# A nanobody against the AbiEi antitoxin, one variant at a time

The surface this nanobody covers is built from helices and their neighbouring loops, with a patch of leucine and isoleucine side chains bordered by charged and polar ones. It belongs to a Bacteroidota transcriptional regulator, the AbiEi antitoxin of a type IV toxin–antitoxin system, and the sequence here may be just one domain of that protein.

Target sequence: MESVENKIISYIKRKPKGELLFAEDFIAFADTKRINKALERLHDRKQLTRMAMGIYTRPKEDPVVGKVLPTVEQVARAIAKRDKARIVPTGAQALYQLGLTNQVPINVVFYTDASDRKIQVGKRKITFKKGAARNLSYKGKLSTLAIQAMKSIGKDQIRPEEIQLIRKRIEEEDPTLLQHDLRLAPAWIRILLQSKMPDHD

Starting nanobody: EVQLVESGGGLVQAGGSLRLSCAASGFTFGNGINYWYRQAPGKQRVVVASIFSPSITDYSNSVKGRFTISRDNAKNTVYLQMNSLKPEDTAVYYCARRIFTPDGRGFHWGQGTQVTVSS

Folding the sequences together gives this model.
Amino acid sequence: MESVENKIISYIKRKPKGELLFAEDFIAFADTKRINKALERLHDRKQLTRMAMGIYTRPKEDPVVGKVLPTVEQVARAIAKRDKARIVPTGAQALYQLGLTNQVPINVVFYTDASDRKIQVGKRKITFKKGAARNLSYKGKLSTLAIQAMKSIGKDQIRPEEIQLIRKRIEEEDPTLLQHDLRLAPAWIRILLQSKMPDHD
Amino acid sequence: EVQLVESGGGLVQAGGSLRLSCAASGFTFGNGINYWYRQAPGKQRVVVASIFSPSITDYSNSVKGRFTISRDNAKNTVYLQMNSLKPEDTAVYYCARRIFTPDGRGFHWGQGTQVTVSS
């Protein structure tokens, strides 16, 4: 009879390096306590790296930089995919991803249609906050970030020059996805992103 | 501590050139947006140039074709090259950048550098 650890090793070797592995993926092999002990032993032997509680990876090797770990954003997306949840970045994360700020958020915040959760990943934290269905239905990557960034800055605080550069940034977006997302956006955002603004001198 | 410090201002004759620099400390530029504003005596502060990337810039009509904004991320510095200067360009010039805060109010300013263009 094959050991729990050997079953896990056989499973993970069939997966690409860099893929995120969840302790719950192994529930068919043994009870939770035995699975967690086996994963901890594999981590101690350097065969897995722990990204967060119950989440592991076999790091990719890059010939120039060495071990390459998944990003916090990739961990968040993997959690959402497994939970069959939609997530949308908001707050500082949306501003950072769009490029309106260079500060890397310590607390990486997403709206979700699943439960509220907080997950520690090294020195950073993922926070999932339950959000309204409309805010989770955006399709365009850049248009989503633009809408969320504008909401985070706020109608009363956003500057015309920021709006002009956001418009230039989202020119790369698929026009069909942009139009879909603007129909779901708050009216003040839709108006500002669809309408021409006069140049200021 | 986050700081933006402008330099390179001064007195110049009409038709001349100046290069302003804005050195940042306490954060690293990267993919953020940098701006240059100016405030003429008795006027409101207005944007004259902005940069997202080398291929995404914007200018006010009054400076387009004469001013060029650029950024050196390795030196953590943004520049404004000002050519064909006119007396109307006389102002205090400020660099600026949005830095995130929870309430969305993190639009950070330098202290400004005076540019005076004599006729």

Every structure and outcome below is computed, so each verdict reflects a prediction and none has been measured. Residues are numbered sequentially along each chain, without an antibody numbering scheme.

In the starting model, the binder's CDR1 and CDR2 cover target Leu98, Leu100 and Leu165. CDR3 reaches target Leu95, Arg159 and Glu162, while the framework meets target Glu161 and the C-terminal tail. Each variant is made from the best design so far and compared with it.

## p.Arg98Trp

The predicted binding call for p.Arg98Trp is a large loss. Binder Arg98, in CDR3, lies against target Glu162 and forms a salt bridge with it. With tryptophan there, the nanobody cannot be placed reliably on the target, so we have no new contacts to read. A bulky, neutral indole is probably a poor substitute for a flexible cation beside this carboxylate. Arg98 stays.

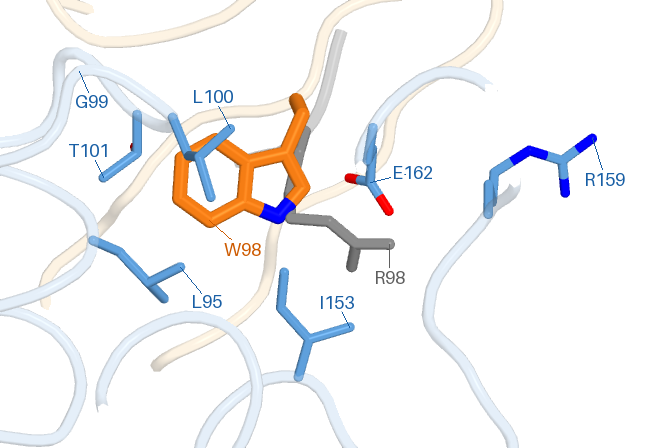
The p.Arg98Trp variant is laid onto the earlier design's pose, with the old side chain in gray, the new one in orange and target residues, including Ile153, Arg159 and Glu162, in blue. Throughout, dashed lines are the polar contacts of just the one model drawn; the discussion ignores those that don't recur across predictions.

## p.Phe100Ser

Here is the call for p.Phe100Ser: predicted binding is sharply down. Binder Phe100, also in CDR3, rests against target Leu95 and Thr101, whereas the serine variant has no dependable binding mode. I would infer that a small, polar side chain leaves too much of this nonpolar surface uncovered. The starting design remains the best so far.

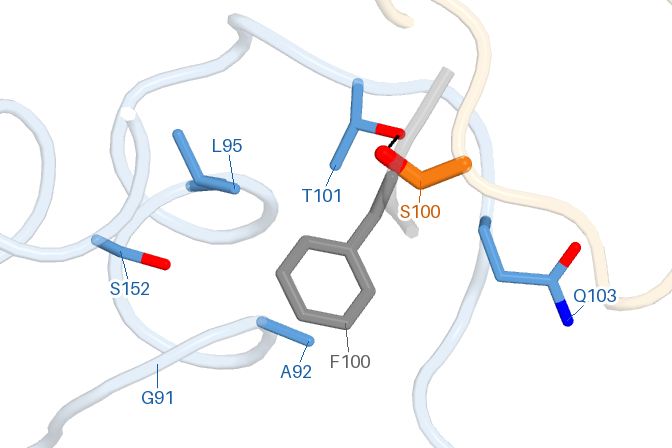
Close-up of p.Phe100Ser with target residues including Ala92, Leu95, Thr101 and Gln103.

## p.Arg105Lys

With p.Arg105Lys, binding would be expected to improve. The arginine in CDR3 touches target Gln157, while the lysine keeps the positive charge but finds no lasting partner. Elsewhere, binder Asn31 comes against target Asn102, and binder Asn61 loses its packing against target Asp201. These shifts do not clearly explain the gain. Lys105 is carried forward.

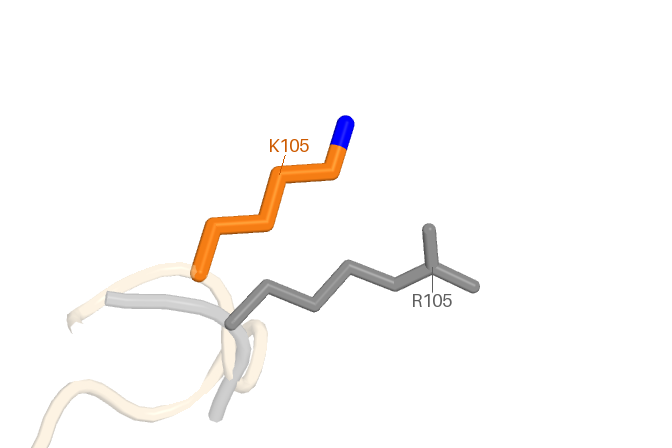
Close-up of p.Arg105Lys, with the old binder laid onto the new pose and no target residue near enough to draw.

## p.Phe107Glu

For p.Phe107Glu, the computed binding call is a gain. Binder Phe107, in CDR3, leans on target Arg159, and the glutamate replaces that contact with a salt bridge. An aromatic ring can be a reasonable neighbour for arginine, but a full negative charge seems to suit this one better.

The rest of the interface adjusts too, and may contribute. Binder Asn31 gains a hydrogen bond to the backbone of target Thr101, and binder Tyr35 and Ile56 settle against target Glu162 and Leu165, respectively. Binder Thr28 and Phe29 give up backbone hydrogen bonds to target Asn102, and binder Ser50 leaves target Leu165. Glu107 joins Lys105 in the best design so far.

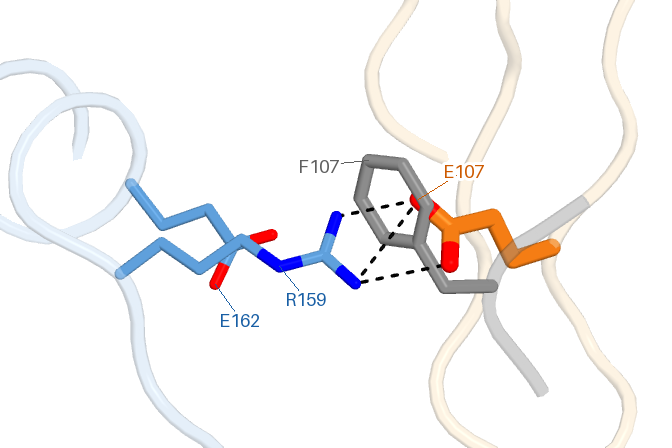
Close-up of p.Phe107Glu with target Arg159 and Glu162.

## p.Phe100Leu

The call for p.Phe100Leu is that predicted binding falls steeply. In the best design so far, binder Phe100 nestles among target Leu95, Leu100, Ile153 and Glu162, with backbone hydrogen bonds to target Leu100 and Thr101. Leucine keeps much of the packing but loses target Leu95 and those hydrogen bonds.

Binder Pro102 takes up contact with target Leu95, binder Thr28 regains its bond to target Asn102, and binder Tyr35 parts from target Glu162. In this background, the smaller, branched side chain may seat the loop less well than the flat ring does. Phe100 is retained.

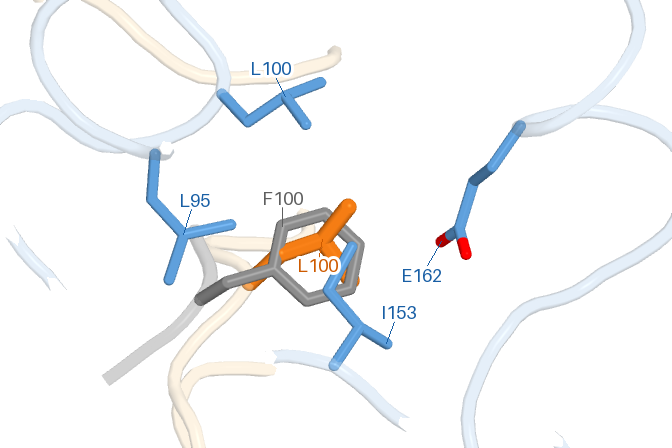
Close-up of p.Phe100Leu with target Leu95, Leu100, Ile153 and Glu162.

## p.Gly32Arg

If p.Gly32Arg were adopted, binding would be expected to suffer badly. Binder Gly32, in CDR1, makes a main-chain hydrogen bond with the main chain of target Gly99. The arginine variant yields no trustworthy complex. Glycine permits close approach and unusual backbone angles, and a large side chain could interfere with either. The mutation is dropped.

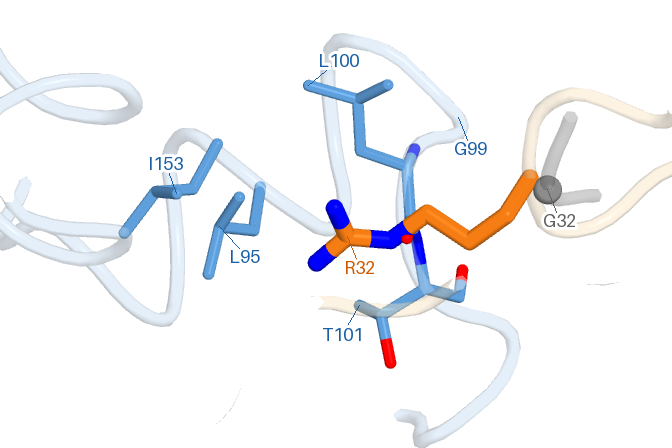
The p.Gly32Arg variant is laid onto the earlier design's pose, near target residues including Gly99, Leu100 and Thr101.

## p.Phe100Tyr

The modelled binding call for p.Phe100Tyr is a large loss. Tyrosine preserves the backbone hydrogen bonds and the packing against target Leu95, Ile153 and Glu162. It adds a hydrogen bond to that glutamate but no longer packs against target Leu100.

Binder Asp58, Ile99 and Pro102 gain contact with target Lys168, Asn102 and Gln103, respectively, while binder Tyr35 and Ile56 lose target Glu162 and Leu165. The contacts hardly account for so large a drop, though burying a hydroxyl may cost more than its hydrogen bond repays. Phenylalanine stays.

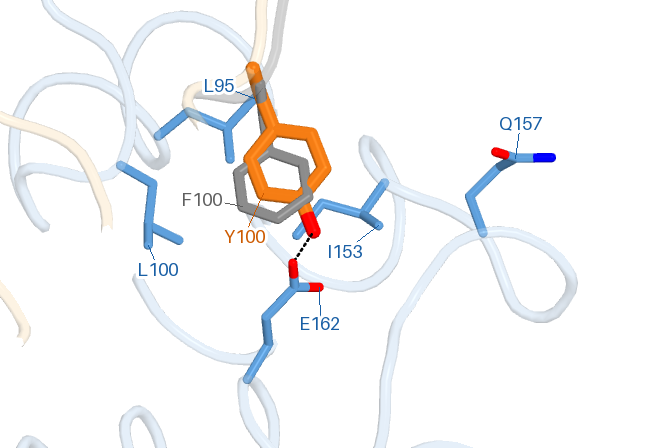
Close-up of p.Phe100Tyr with target Leu95, Leu100, Ile153, Gln157 and Glu162.

## p.Ile99Leu

Here is the call for p.Ile99Leu: predicted binding is essentially flat. Binder Ile99, in CDR3, touches target Thr101, and leucine keeps that contact while also reaching target Asn102. The two isomers match in size and are similarly hydrophobic, which probably makes them interchangeable against this loop. The extra contact brings no clear benefit, and Ile99 is kept.

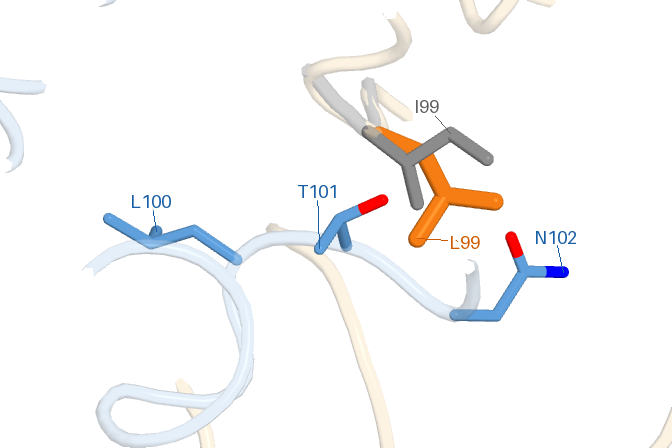
Close-up of p.Ile99Leu with target Leu100, Thr101 and Asn102.

## p.Tyr59Gln

With p.Tyr59Gln, binding would be expected to stay much the same. Binder Tyr59, in CDR2, only grazes target His200, and glutamine makes no persistent contact. Binder Ile99 picks up target Asn102 as binder Phe52 lets go of target Gly99. Position 59 looks peripheral, with little to lose when its ring is removed. The mutation is not carried forward.

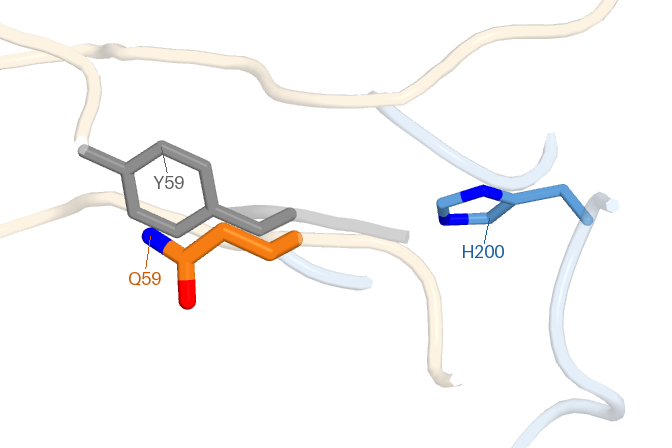
Close-up of p.Tyr59Gln with target His200.

## p.Phe52Leu and p.Gly104Asn

For p.Phe52Leu together with p.Gly104Asn, the predicted binding call is a gain. In CDR2, binder Phe52 spreads across target Leu98, Gly99, Leu100, Leu165 and Arg169, whereas leucine meets only target Leu165 and Arg169. In CDR3, binder Gly104 has no regular partner, and asparagine just brushes target Gln157.

The smaller leucine may fit more comfortably against the helix, or the asparagine may restrain CDR3. Neither mutation is tested alone, so the credit belongs to the pair, and the contacts offer no clear explanation. Both enter the best design so far.

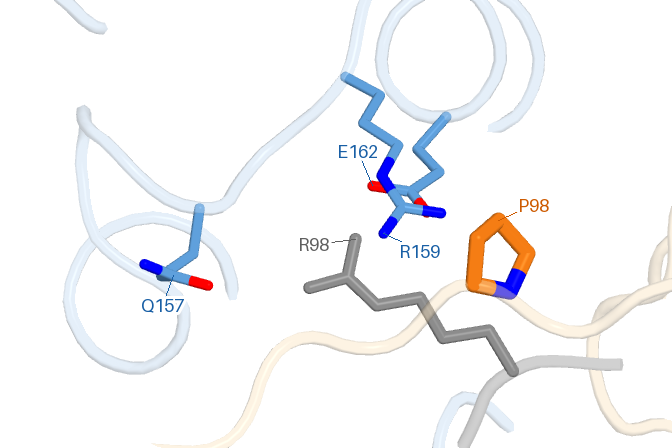
Close-up of p.Arg98Pro laid onto the earlier design's pose, with target Gln157, Arg159 and Glu162.



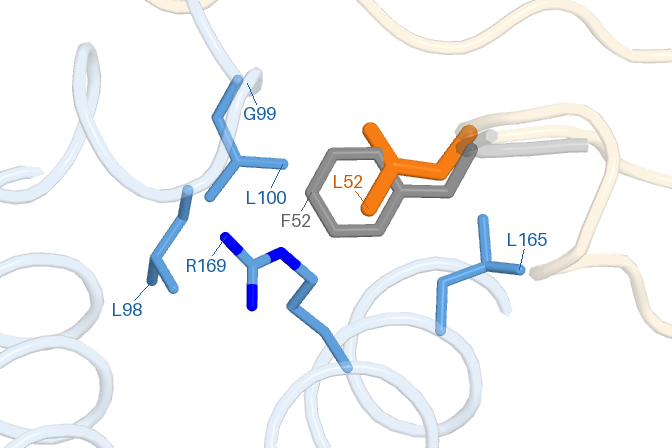
Close-up of p.Phe52Leu with target Leu98, Gly99, Leu100, Leu165 and Arg169.

## p.Arg98Pro and p.Arg98Lys, separately

The p.Arg98Pro variant comes just before the paired mutations above, and is compared with the design carrying only Lys105 and Glu107. Its predicted binding is sharply down. Binder Arg98 there forms a salt bridge with target Glu162, hydrogen-bonds to the backbone of target Gln157 and lies alongside target Arg159 despite their like charges. Proline gives no reliable complex, presumably because it cannot supply those polar interactions and also constrains the backbone. It is not kept.

If p.Arg98Lys were made in the design that also carries Leu52 and Asn104, binding would be expected to be severely compromised. Arg98 has the same partners here, and with lysine the nanobody again cannot be placed with confidence. Positive charge alone is apparently insufficient. Taken with tryptophan and proline, this suggests that the site needs the reach and hydrogen-bonding geometry of the guanidinium group. Arg98 stays.

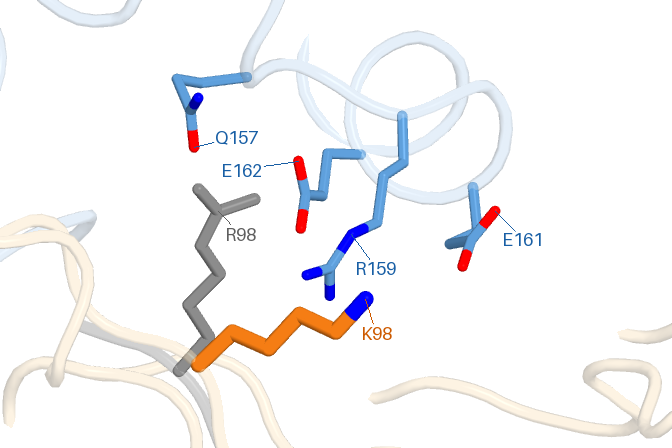
The p.Arg98Lys variant is laid onto the earlier design's pose, with target Gln157, Arg159, Glu161 and Glu162.

## p.Thr101Gln and p.Glu107Asn

The computed binding call for p.Thr101Gln with p.Glu107Asn is a large loss. Both lie in CDR3. Binder Thr101 sits against target Gln103, which the glutamine only skims, and the neutral Asn107 trades the salt bridge with target Arg159 for a glancing contact.

Binder Leu52 gains target Leu100, but binder Asn31 loses its packing and hydrogen bond with target Thr101, and binder Tyr35 loses its packing against target Glu162. The missing salt bridge is a plausible cause, given the earlier gain with Glu107, but the two mutations cannot be separated. Neither is kept.

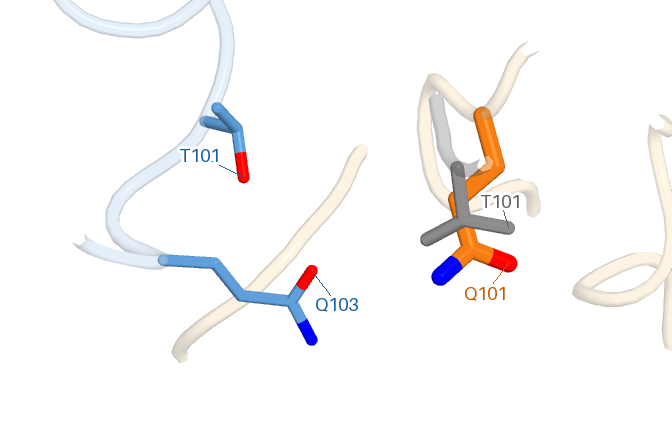
Close-up of the binder's p.Thr101Gln with target Thr101 and Gln103.

## p.Phe100Leu alongside Leu52 and Asn104

Here is the call for p.Phe100Leu in this background: predicted binding is about level. Leucine retains the contact with target Ile153 and the backbone hydrogen bond to target Thr101, but loses phenylalanine's interactions with target Leu95, Leu100 and Glu162. Binder Thr28, Leu52 and Pro102 gain target Asn102, Leu100 and Ala92, respectively. Binder Asn31 releases target Thr101, and binder Tyr35 no longer packs against target Glu162.

The same mutation is very costly without Leu52 and Asn104, so its effect depends on context. Binder Leu52 may compensate by covering target Leu100, though that is only an inference. With nothing gained, Phe100 stays.

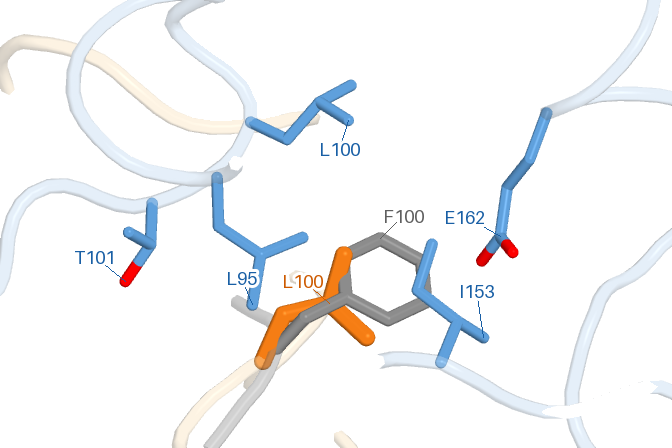
Close-up of p.Phe100Leu with target Leu95, Leu100, Thr101, Ile153 and Glu162.

## p.Gly32Leu

With p.Gly32Leu, binding would be expected to be much weaker. The leucine in CDR1 reaches target Thr101 and Asn102, but glycine's main-chain hydrogen bond with target Gly99 disappears, as does the bond from binder Asn31 to the backbone of target Thr101. Since both arginine and leucine fare badly here, the likely problem is bulk where the two backbones approach each other. Gly32 is kept.

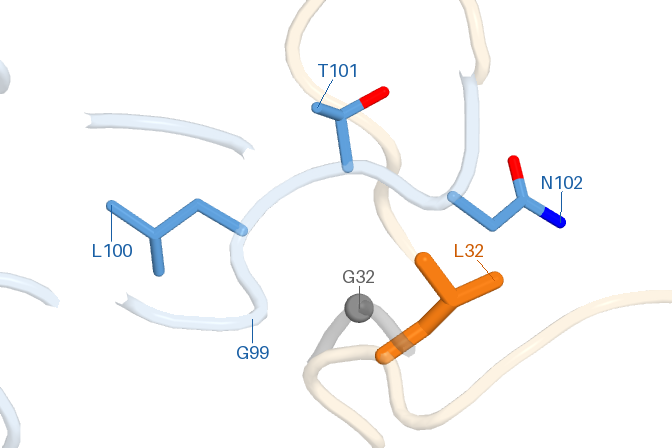
Close-up of p.Gly32Leu with target Gly99, Leu100, Thr101 and Asn102.

## The resulting design

The best design overall carries p.Phe52Leu, p.Gly104Asn, p.Arg105Lys and p.Phe107Glu. Its predicted binding ranks far above that of the start, although the modelled interface is only moderately confident.

Final nanobody: EVQLVESGGGLVQAGGSLRLSCAASGFTFGNGINYWYRQAPGKQRVVVASILSPSITDYSNSVKGRFTISRDNAKNTVYLQMNSLKPEDTAVYYCARRIFTPDNKGEHWGQGTQVTVSS

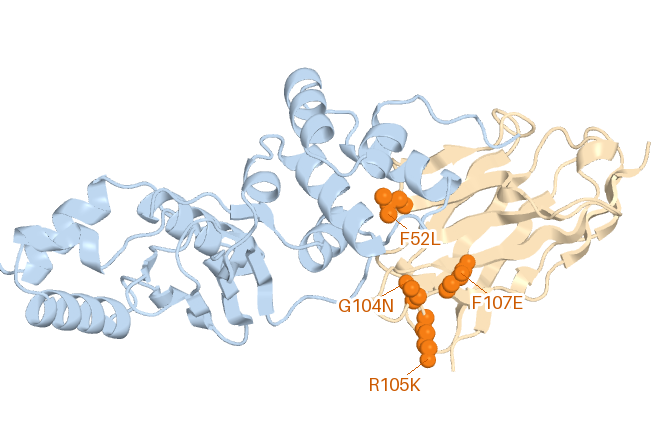
The whole final complex is shown with the target in pale blue, the binder in pale orange and the side chains that differ from the start as orange spheres.

## What this target wants from a binder

The predictions favor a CDR3 that answers the target's neighbouring charges, with arginine at binder position 98 for target Glu162 and glutamate at 107 for target Arg159. They favor phenylalanine at binder position 100, among target Leu95, Leu100 and Ile153, with leucine tolerated only when binder Leu52 and Asn104 are present. In CDR1, they favor glycine at 32, pairing its backbone with target Gly99.

Around this core, the predictions prefer lysine to arginine at binder position 105, and Leu52 with Asn104 as a pair. Binder positions 99 and 59 tolerate the substitutions tried. In the final model, binder Ile33 and Ile56 cover target Leu165, binder Tyr35 and Tyr37 hydrogen-bond to target Glu162 and Glu161, and binder Asp58 pairs with target Lys168, though no variant tests these positions.

The predictions argue against replacing binder Arg98, even with lysine, against adding bulk at 32, and against serine or tyrosine at 100. Above all, they favor preserving the charge pairs and the close backbone fit over simply adding contacts.